Side-chain requirements of a minibinder for an HTH arsR-type domain-containing protein

Target sequence: MASSPPTPPPSDPSGQYSFEGIDRVLHEKARLGILTSLLAHRDGLVFGTLRDLCTLTDGNLSRHLTTLQEAGLVEIWKGYKGRRPQTLVRLTTDGRKRFLEYLNLLESIVASALSVATPEQKAEPTPKERVGWSPA

Starting minibinder, 83 residues: SRRERMLRLFRRFLRLLKRRVRRYDDDDDDDEFEDLFPEVVFWAAFGFFEEDGGDVDDLRPALKEDPAKLLAAAFMKFVDFIQ

Here is the predicted structure of the unmutated complex.
């Protein structure tokens, strides 16, 4: 278990501080941006809007959507608006459940970091503190 | 303290996202989430934007017109922050 010494030491082998159990499909910055954008728009988003929200290229977005779809996290629908092809992307029910589990893990990591950083009432060592950093 | 402030913002951000996931199909809570959504996104983006030297007045119009973009950007930066 233990911990990195100097900064908030999320420690090591016990799991919750080492990101053990983290969903590797979700734990990627572009895919998190995609999922978060879809969460904010329950009716789904068309490809171009999603690309712009996430600041991705067409190729990068397409690759990430394929990964998400193969993992069952999003559904992808093809259609047309007039004569223009359109691609609509929405979260699936399983995607929402797995996203919630991922968010719970992140919150527990943040809570642990805040526990270490929370200004503990150090048994009042002195009225003035001169050394080091102190948590706010 | 700047680190602690960012962690508290991230926790609030995560709680908002979790609430949205849990109530994704619930019509009754849309107004409450919609009322809080720009504020939480603003504060998350403001925390990272300020650290990058940005001007908060550049965020307000974008937040009102495109809050999902700020939300996604803020989450990506928060994940970098904890890695």
């Amino acid at each position: 278990m233990a911990s990195s010494p100097p900064t908030p030491p999320p420690s090591d082998p016990s799991g919750q501080y080492s990101f053990e159990g983290i969903d590797r499909v979700l734990h990627e910055k572009a895919r998190l941006g995609i999922l978060t954008s879809l969460l904010a728009h329950r009716d789904g988003l068309v490809f171009g809007t999603l690309r712009d929200l996430c600041t991705l290229t067409d190729g990068n977005l397409s690759r990430h959507l394929t990964t998400l779809q193969e993992a069952g996290l999003v559904e992808i629908w093809k259609g047309y608006k007039g004569r223009r092809p359109q691609t609509l992307v929405r979260l699936t029910t399983d995607g929402r459940k797995r996203f919630l589990e991922y968010l719970n893990l992140l919150e527990s990591i943040v809570a642990s970091a805040l526990s270490v950083a929370t200004p503990e009432q150090k048994a009042e060592p002195t009225p003035k503190e001169r050394v080091g950093w102190s948590p706010a | 303290s700047r680190r602690e402030r960012m962690l508290r913002l991230f926790r609030r951000f995560l709680r908002l996202l979790k609430r949205r996931v849990r109530r994704y199909d619930d019509d009754d809570d849309d107004d409450e989430f919609e009322d809080l959504f720009p504020e939480v996104v603003f504060w998350a983006a403001f925390g990272f934007f300020e650290e990058d030297g940005g001007d908060v007045d550049d965020l307000r119009p974008a937040l009102k017109e495109d809050p999902a973009k700020l939300l996604a950007a803020a989450f990506m930066k928060f994940v970098d922050f904890i890695q």

The site on this HTH arsR-type domain-containing protein is mostly helical. Binder helix 1 lies along target L100, L103, L106, V110 and L114 and reaches target L39, while helix 4 meets target K29, L32, T36 and L53. Target R42, R96 and E107 add charge around this largely nonpolar surface. The structures and binding effects described here, however plausible, are computed predictions rather than measurements. Residues belong to the binder unless marked as the target's, and each design is built on the current lead, initially the starting sequence.

F10W+R20Y+D26E+M76D is predicted to be harmless, but is not kept. Y20 preserves the hydrogen bond to the backbone of target L39, and D76 gains a salt bridge with target K29, while W10 loses its hold on target V110. Gains and losses may cancel.

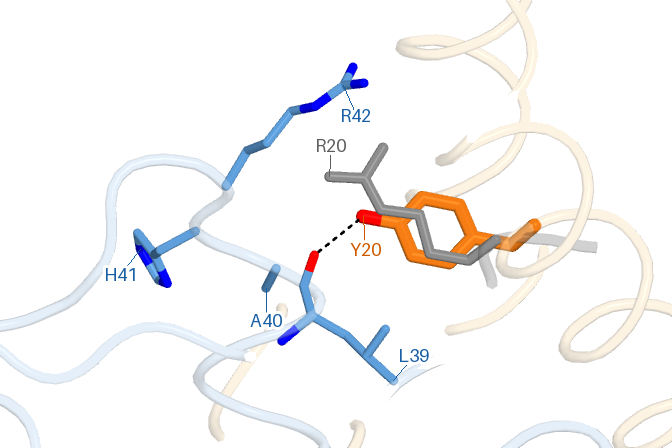
R20Y beside target L39, A40, H41 and R42, with the old side chain gray, the new one orange and target residues blue. The close-ups each come from a single predicted structure, whose polar contacts are dashed; some don't hold up in repeat predictions, and the text doesn't count them.

L14I+A72Q underperforms in silico. I14 adds target L103 to its neighbours and Q72 forms a hydrogen bond to target S37, so the contacts do not explain the decline.

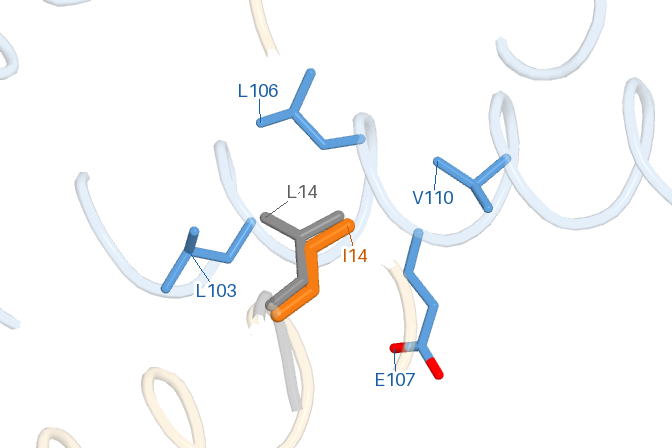
L14I among target L103, L106, E107 and V110.

S1G+R11K+D25E+D27R leaves predicted binding about the same, and the current lead stands. E25 conserves the salt bridge with target R96. K11 only grazes target L114, against which arginine rests, suggesting that this contact matters little.

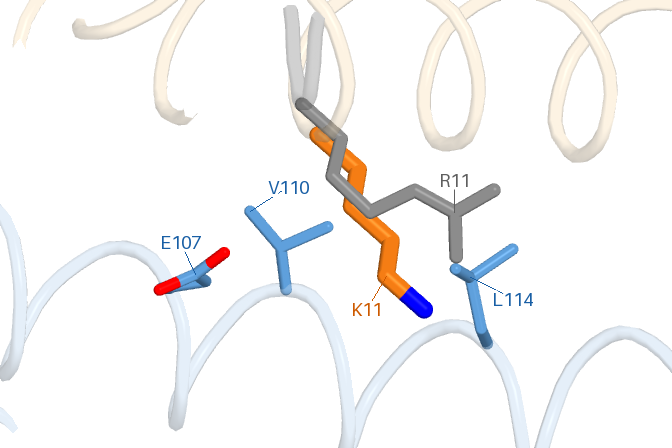
R11K near target E107, V110 and L114.

E4M+L7M+L14E+R20V is predicted to bind far worse, and no reliable complex emerges. L14E puts an acid where leucine meets target L106 and the acidic E107. That is a plausible cause, but it cannot be separated from the other swaps.

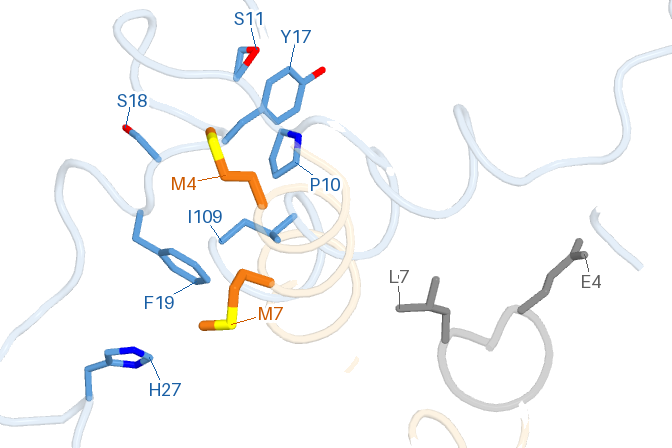
L7M and E4M, overlaid on the earlier design's pose, with target Y17, F19, H27 and I109.

R8L+L14K is predicted to be very harmful, again without a dependable binding mode. Although lysine could in principle pair with target E107, its charge probably suits the nonpolar surface of target L106 poorly.

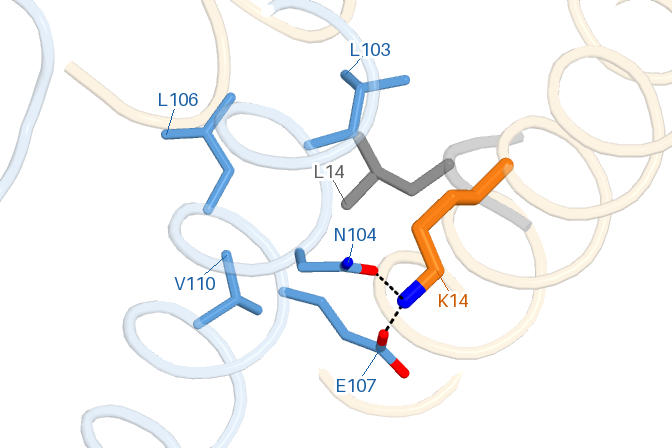
L14K with target L103, N104, L106, E107 and V110.

R8T+L14K also underperforms severely in silico and cannot be placed reliably. The shared lysine suggests that position 14 rejects charge, though both designs also remove R8, which leans on target L114.

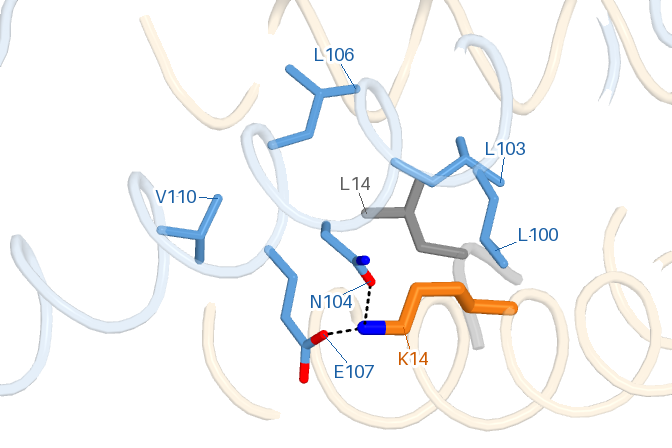
L14K amid target L100, L103, L106, E107 and V110.

With L7V+R8Q+F10L+L71S, predicted binding is far worse and the pose is uncertain. Smaller side chains replace those covering target V110, A113 and L114, and serine replaces the leucine against target T36. Thinning the packing of both helices at once may be responsible.

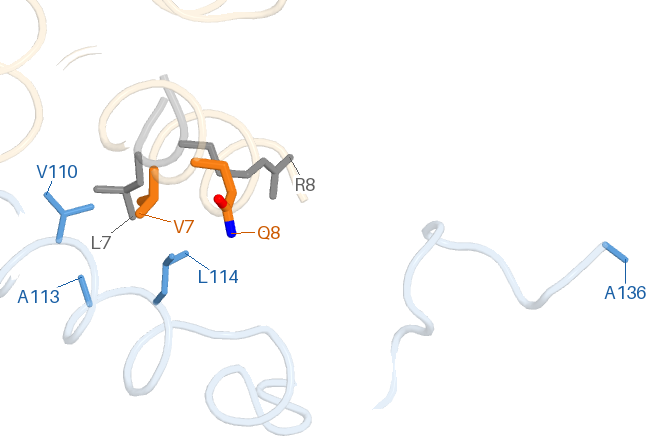
L7V and R8Q near target V110, A113 and L114.

L71M+M76V outperforms the starting sequence in silico and becomes the current lead. The longer, flexible M71 reaches target A40 as well as T36, while V76 stays against target K29. Nearby, A72 gains contact with target T36, and the D26 backbone forms a hydrogen bond to target R42. Helix 4 may sit more snugly, but neither swap can be credited alone.

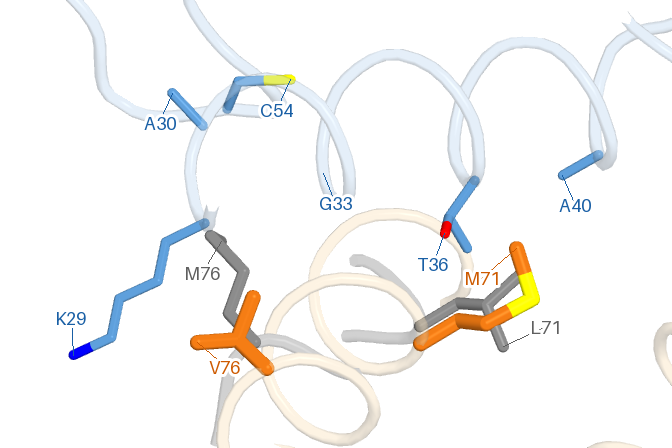
M76V and L71M with target K29, G33, T36 and A40.

V21A+D26P+F37L+A68T is predicted to bind better, and all four swaps are carried forward. Where A68 only brushes the surface, T68 fits against target S37, H41 and L53 and hydrogen-bonds to the histidine; threonine offers both a methyl and a hydroxyl to this mixed patch. A21 touches target L39 and L100, and its backbone bonds to target R96. These gains apparently outweigh the loss of salt bridges to target R42 and R96 and of backbone bonds to the former.

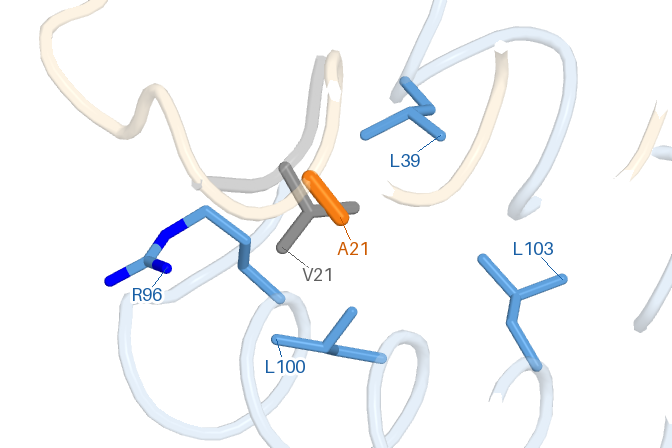
V21A beside target L39, R96, L100 and L103.

T68A+A73L makes no clear difference in silico and is not adopted. A68 retains only target L53, and L73 makes no lasting contact. Since the hydrogen bond to target H41 disappears without evident cost, threonine alone is unlikely to explain the preceding gain.

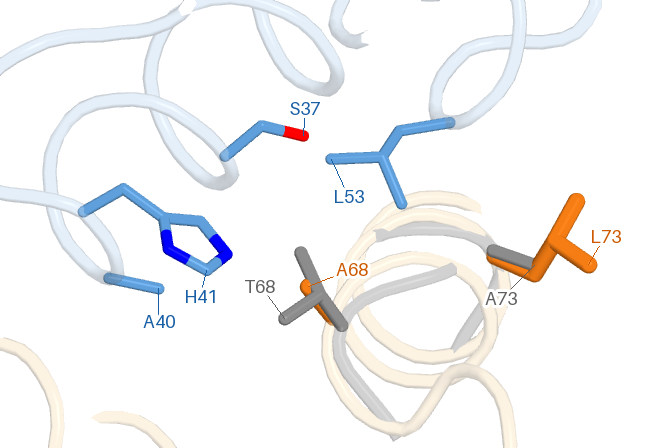
T68A and A73L with target S37, A40, H41 and L53.

F33S+I82W is predicted to be strongly harmful. S33 gives up the phenylalanine's contact with target A40, whereas W82 extends beyond target F19 to I109 and A113. The A21 backbone bond and the contact of F75 with target T36 also vanish. Either the missing ring or the bulky tryptophan could be unseating the binder.

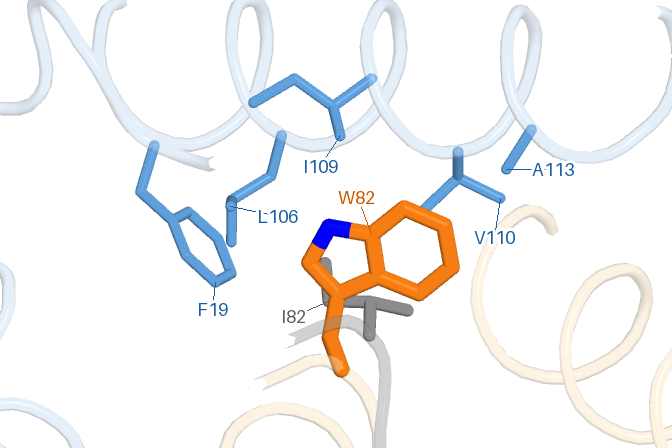
I82W among target F19, L106, I109, V110 and A113.

R20Y+D30K is predicted to bind worse. Y20 keeps a hydrogen bond to the backbone of target A40 but loses the one to target L39, and F33 parts from target A40. Because R20Y is tolerated in the earlier design that preserves the bond to target L39, its effect may depend on context. Reversing a charge near target R42 through D30K is another possible cause.

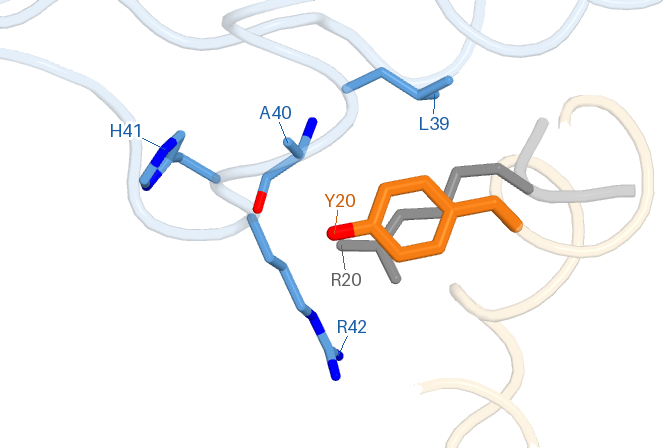
R20Y next to target L39, A40, H41 and R42.

L63V+D66N is predicted to be helpful and gives the new current lead. Position 63 has no stable target contact, and position 66 only skims target L53, both before and after. The contacts leave this gain unexplained.

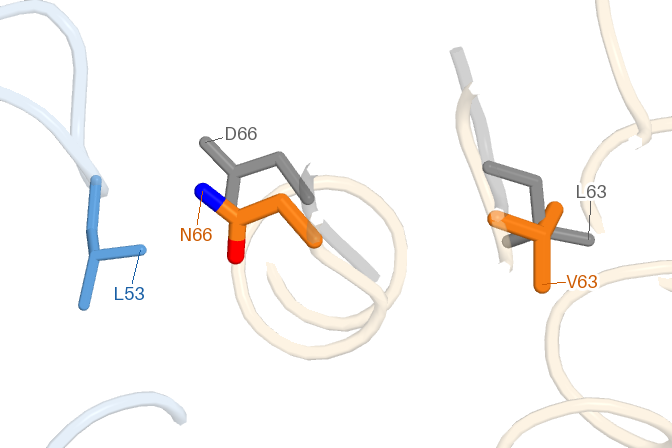
D66N and L63V with target L53.

E4R+R20Q underperforms the current lead in silico. Q20 still bonds to the backbone of target L39, but loses the bond to target A40 and the packing against target R42, while R4 gains a bond to the backbone of target L114. Arginine's reach at position 20 may be worth more than relief from a neighbouring positive charge.

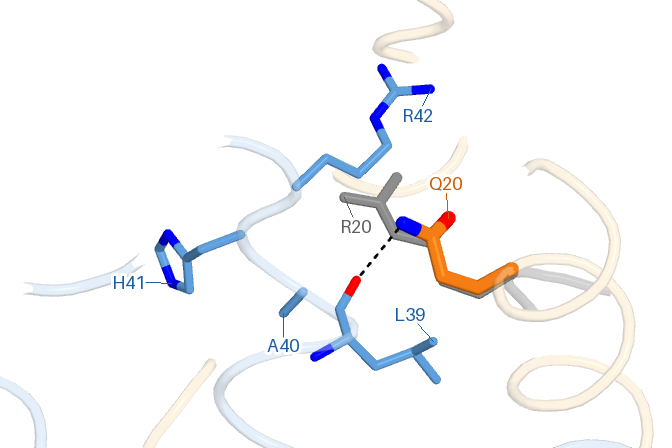
R20Q beside target L39, A40, H41 and R42.

For A21L+R23E+F33P+A72L, the prediction is far worse binding. L21 touches more of the target, yet R20 loses its hydrogen bonds to the target backbone, and positions 23 and 33 lose target R42 and A40, respectively. L72 trades target T36 for C54. Proline may distort helix 2, and the leucines may crowd places where alanine allows close approach.

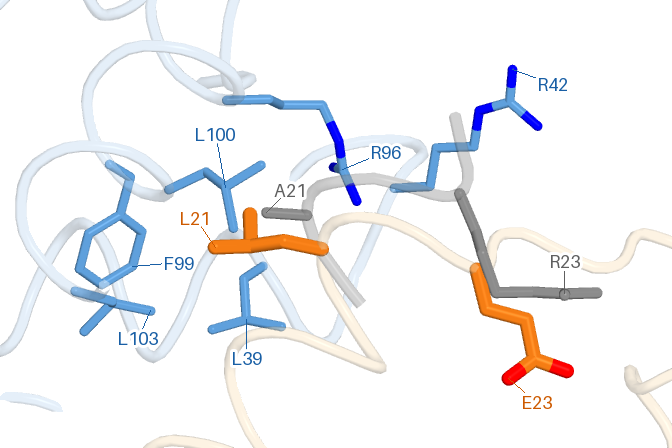
A21L and R23E with target L39, R42, R96, F99 and L100.

R20Q+F75M is predicted to be harmful. F75 spans target L32, T36, F99, L103 and L106, whereas methionine reaches only the first two. A broad aromatic ring seems better suited to bridging these target helices, although Q20 again loses its bond to target A40 and may share the blame.

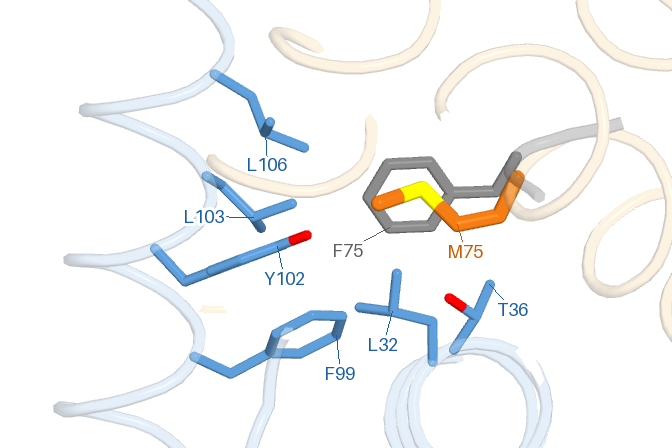
F75M among target L32, T36, F99, L103 and L106.

R11I+Y24H+D25Q+F75V underperforms by a wide margin in silico. The short V75 likewise misses target F99, L103 and L106, and H24 lacks the tyrosine's contact with target R96. An underfilled hydrophobic pocket would fit both replacements of F75, though neither is tested alone.

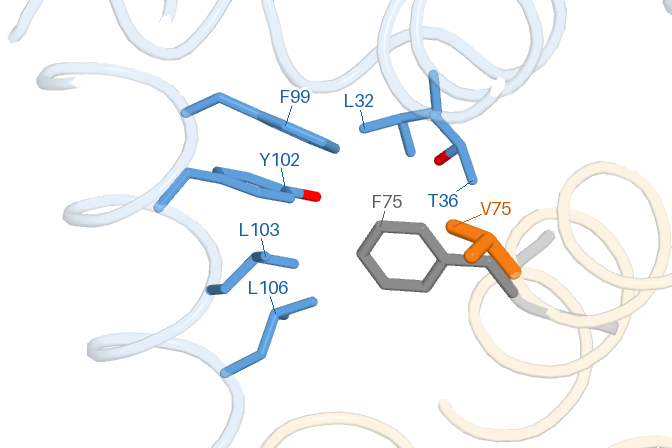
F75V among target L32, T36, F99, L103 and L106.

R22D+A72P is predicted to bind worse. D22 still touches target L100, but P72 loses target T36, and T68 shifts from target S37 and L53 toward A40. Proline cannot donate a helical backbone hydrogen bond and may disturb the seating of helix 4.

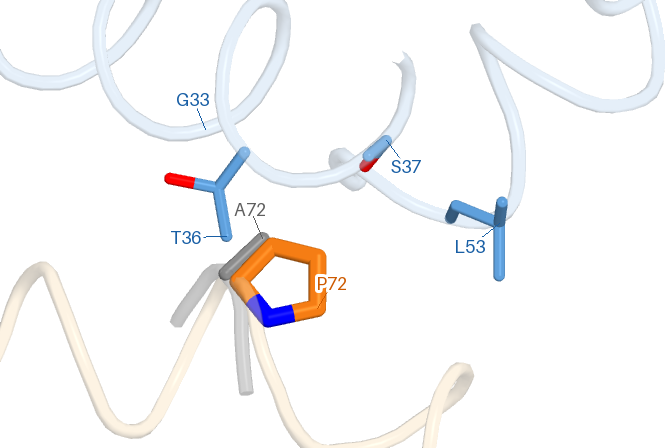
A72P near target G33, T36, S37 and L53.

The best design overall combines V21A+D26P+F37L+L63V+D66N+A68T+L71M+M76V and is predicted to bind far better than the start. Its sequence is: SRRERMLRLFRRFLRLLKRRARRYDPDDDDDEFEDLLPEVVFWAAFGFFEEDGGDVDDLRPAVKENPTKLMAAAFVKFVDFIQ

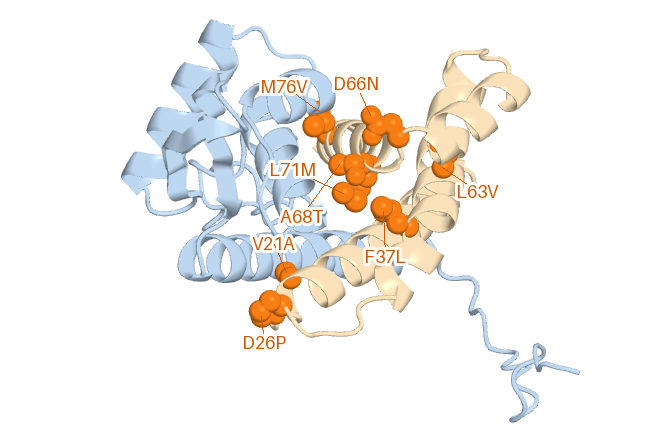
The final complex, with the target pale blue, the binder pale orange and side chains that differ from the start as orange spheres.

For this target, the predictions favor two closely seated, largely hydrophobic helical faces with polar contacts at their edges, although every preference is inferred from combined swaps. On helix 1, L7, F10, L14 and L17 cover the nonpolar surface, with leucine the apparent preference at position 14. R15 and K18 pair with target E107, as D80 does with target K29, though these pairings go untested. Arginine at position 20 reaches the backbone of target L39 and A40, and phenylalanine at position 33 covers the latter. On helix 4, the favored arrangement is an aromatic F75 between the target helices, a small A72 against target G33 and T36, and the M71 and V76 pair. Positions 11 and 68 appear more forgiving.

The predictions argue against charge at position 14, smaller side chains at 33 and 75, bulk or proline at 72, and shrinking 7, 10 and 71 together. They also give little support to adding contacts at the expense of existing ones, since several designs with an enlarged side chain touch new target residues and still underperform in silico.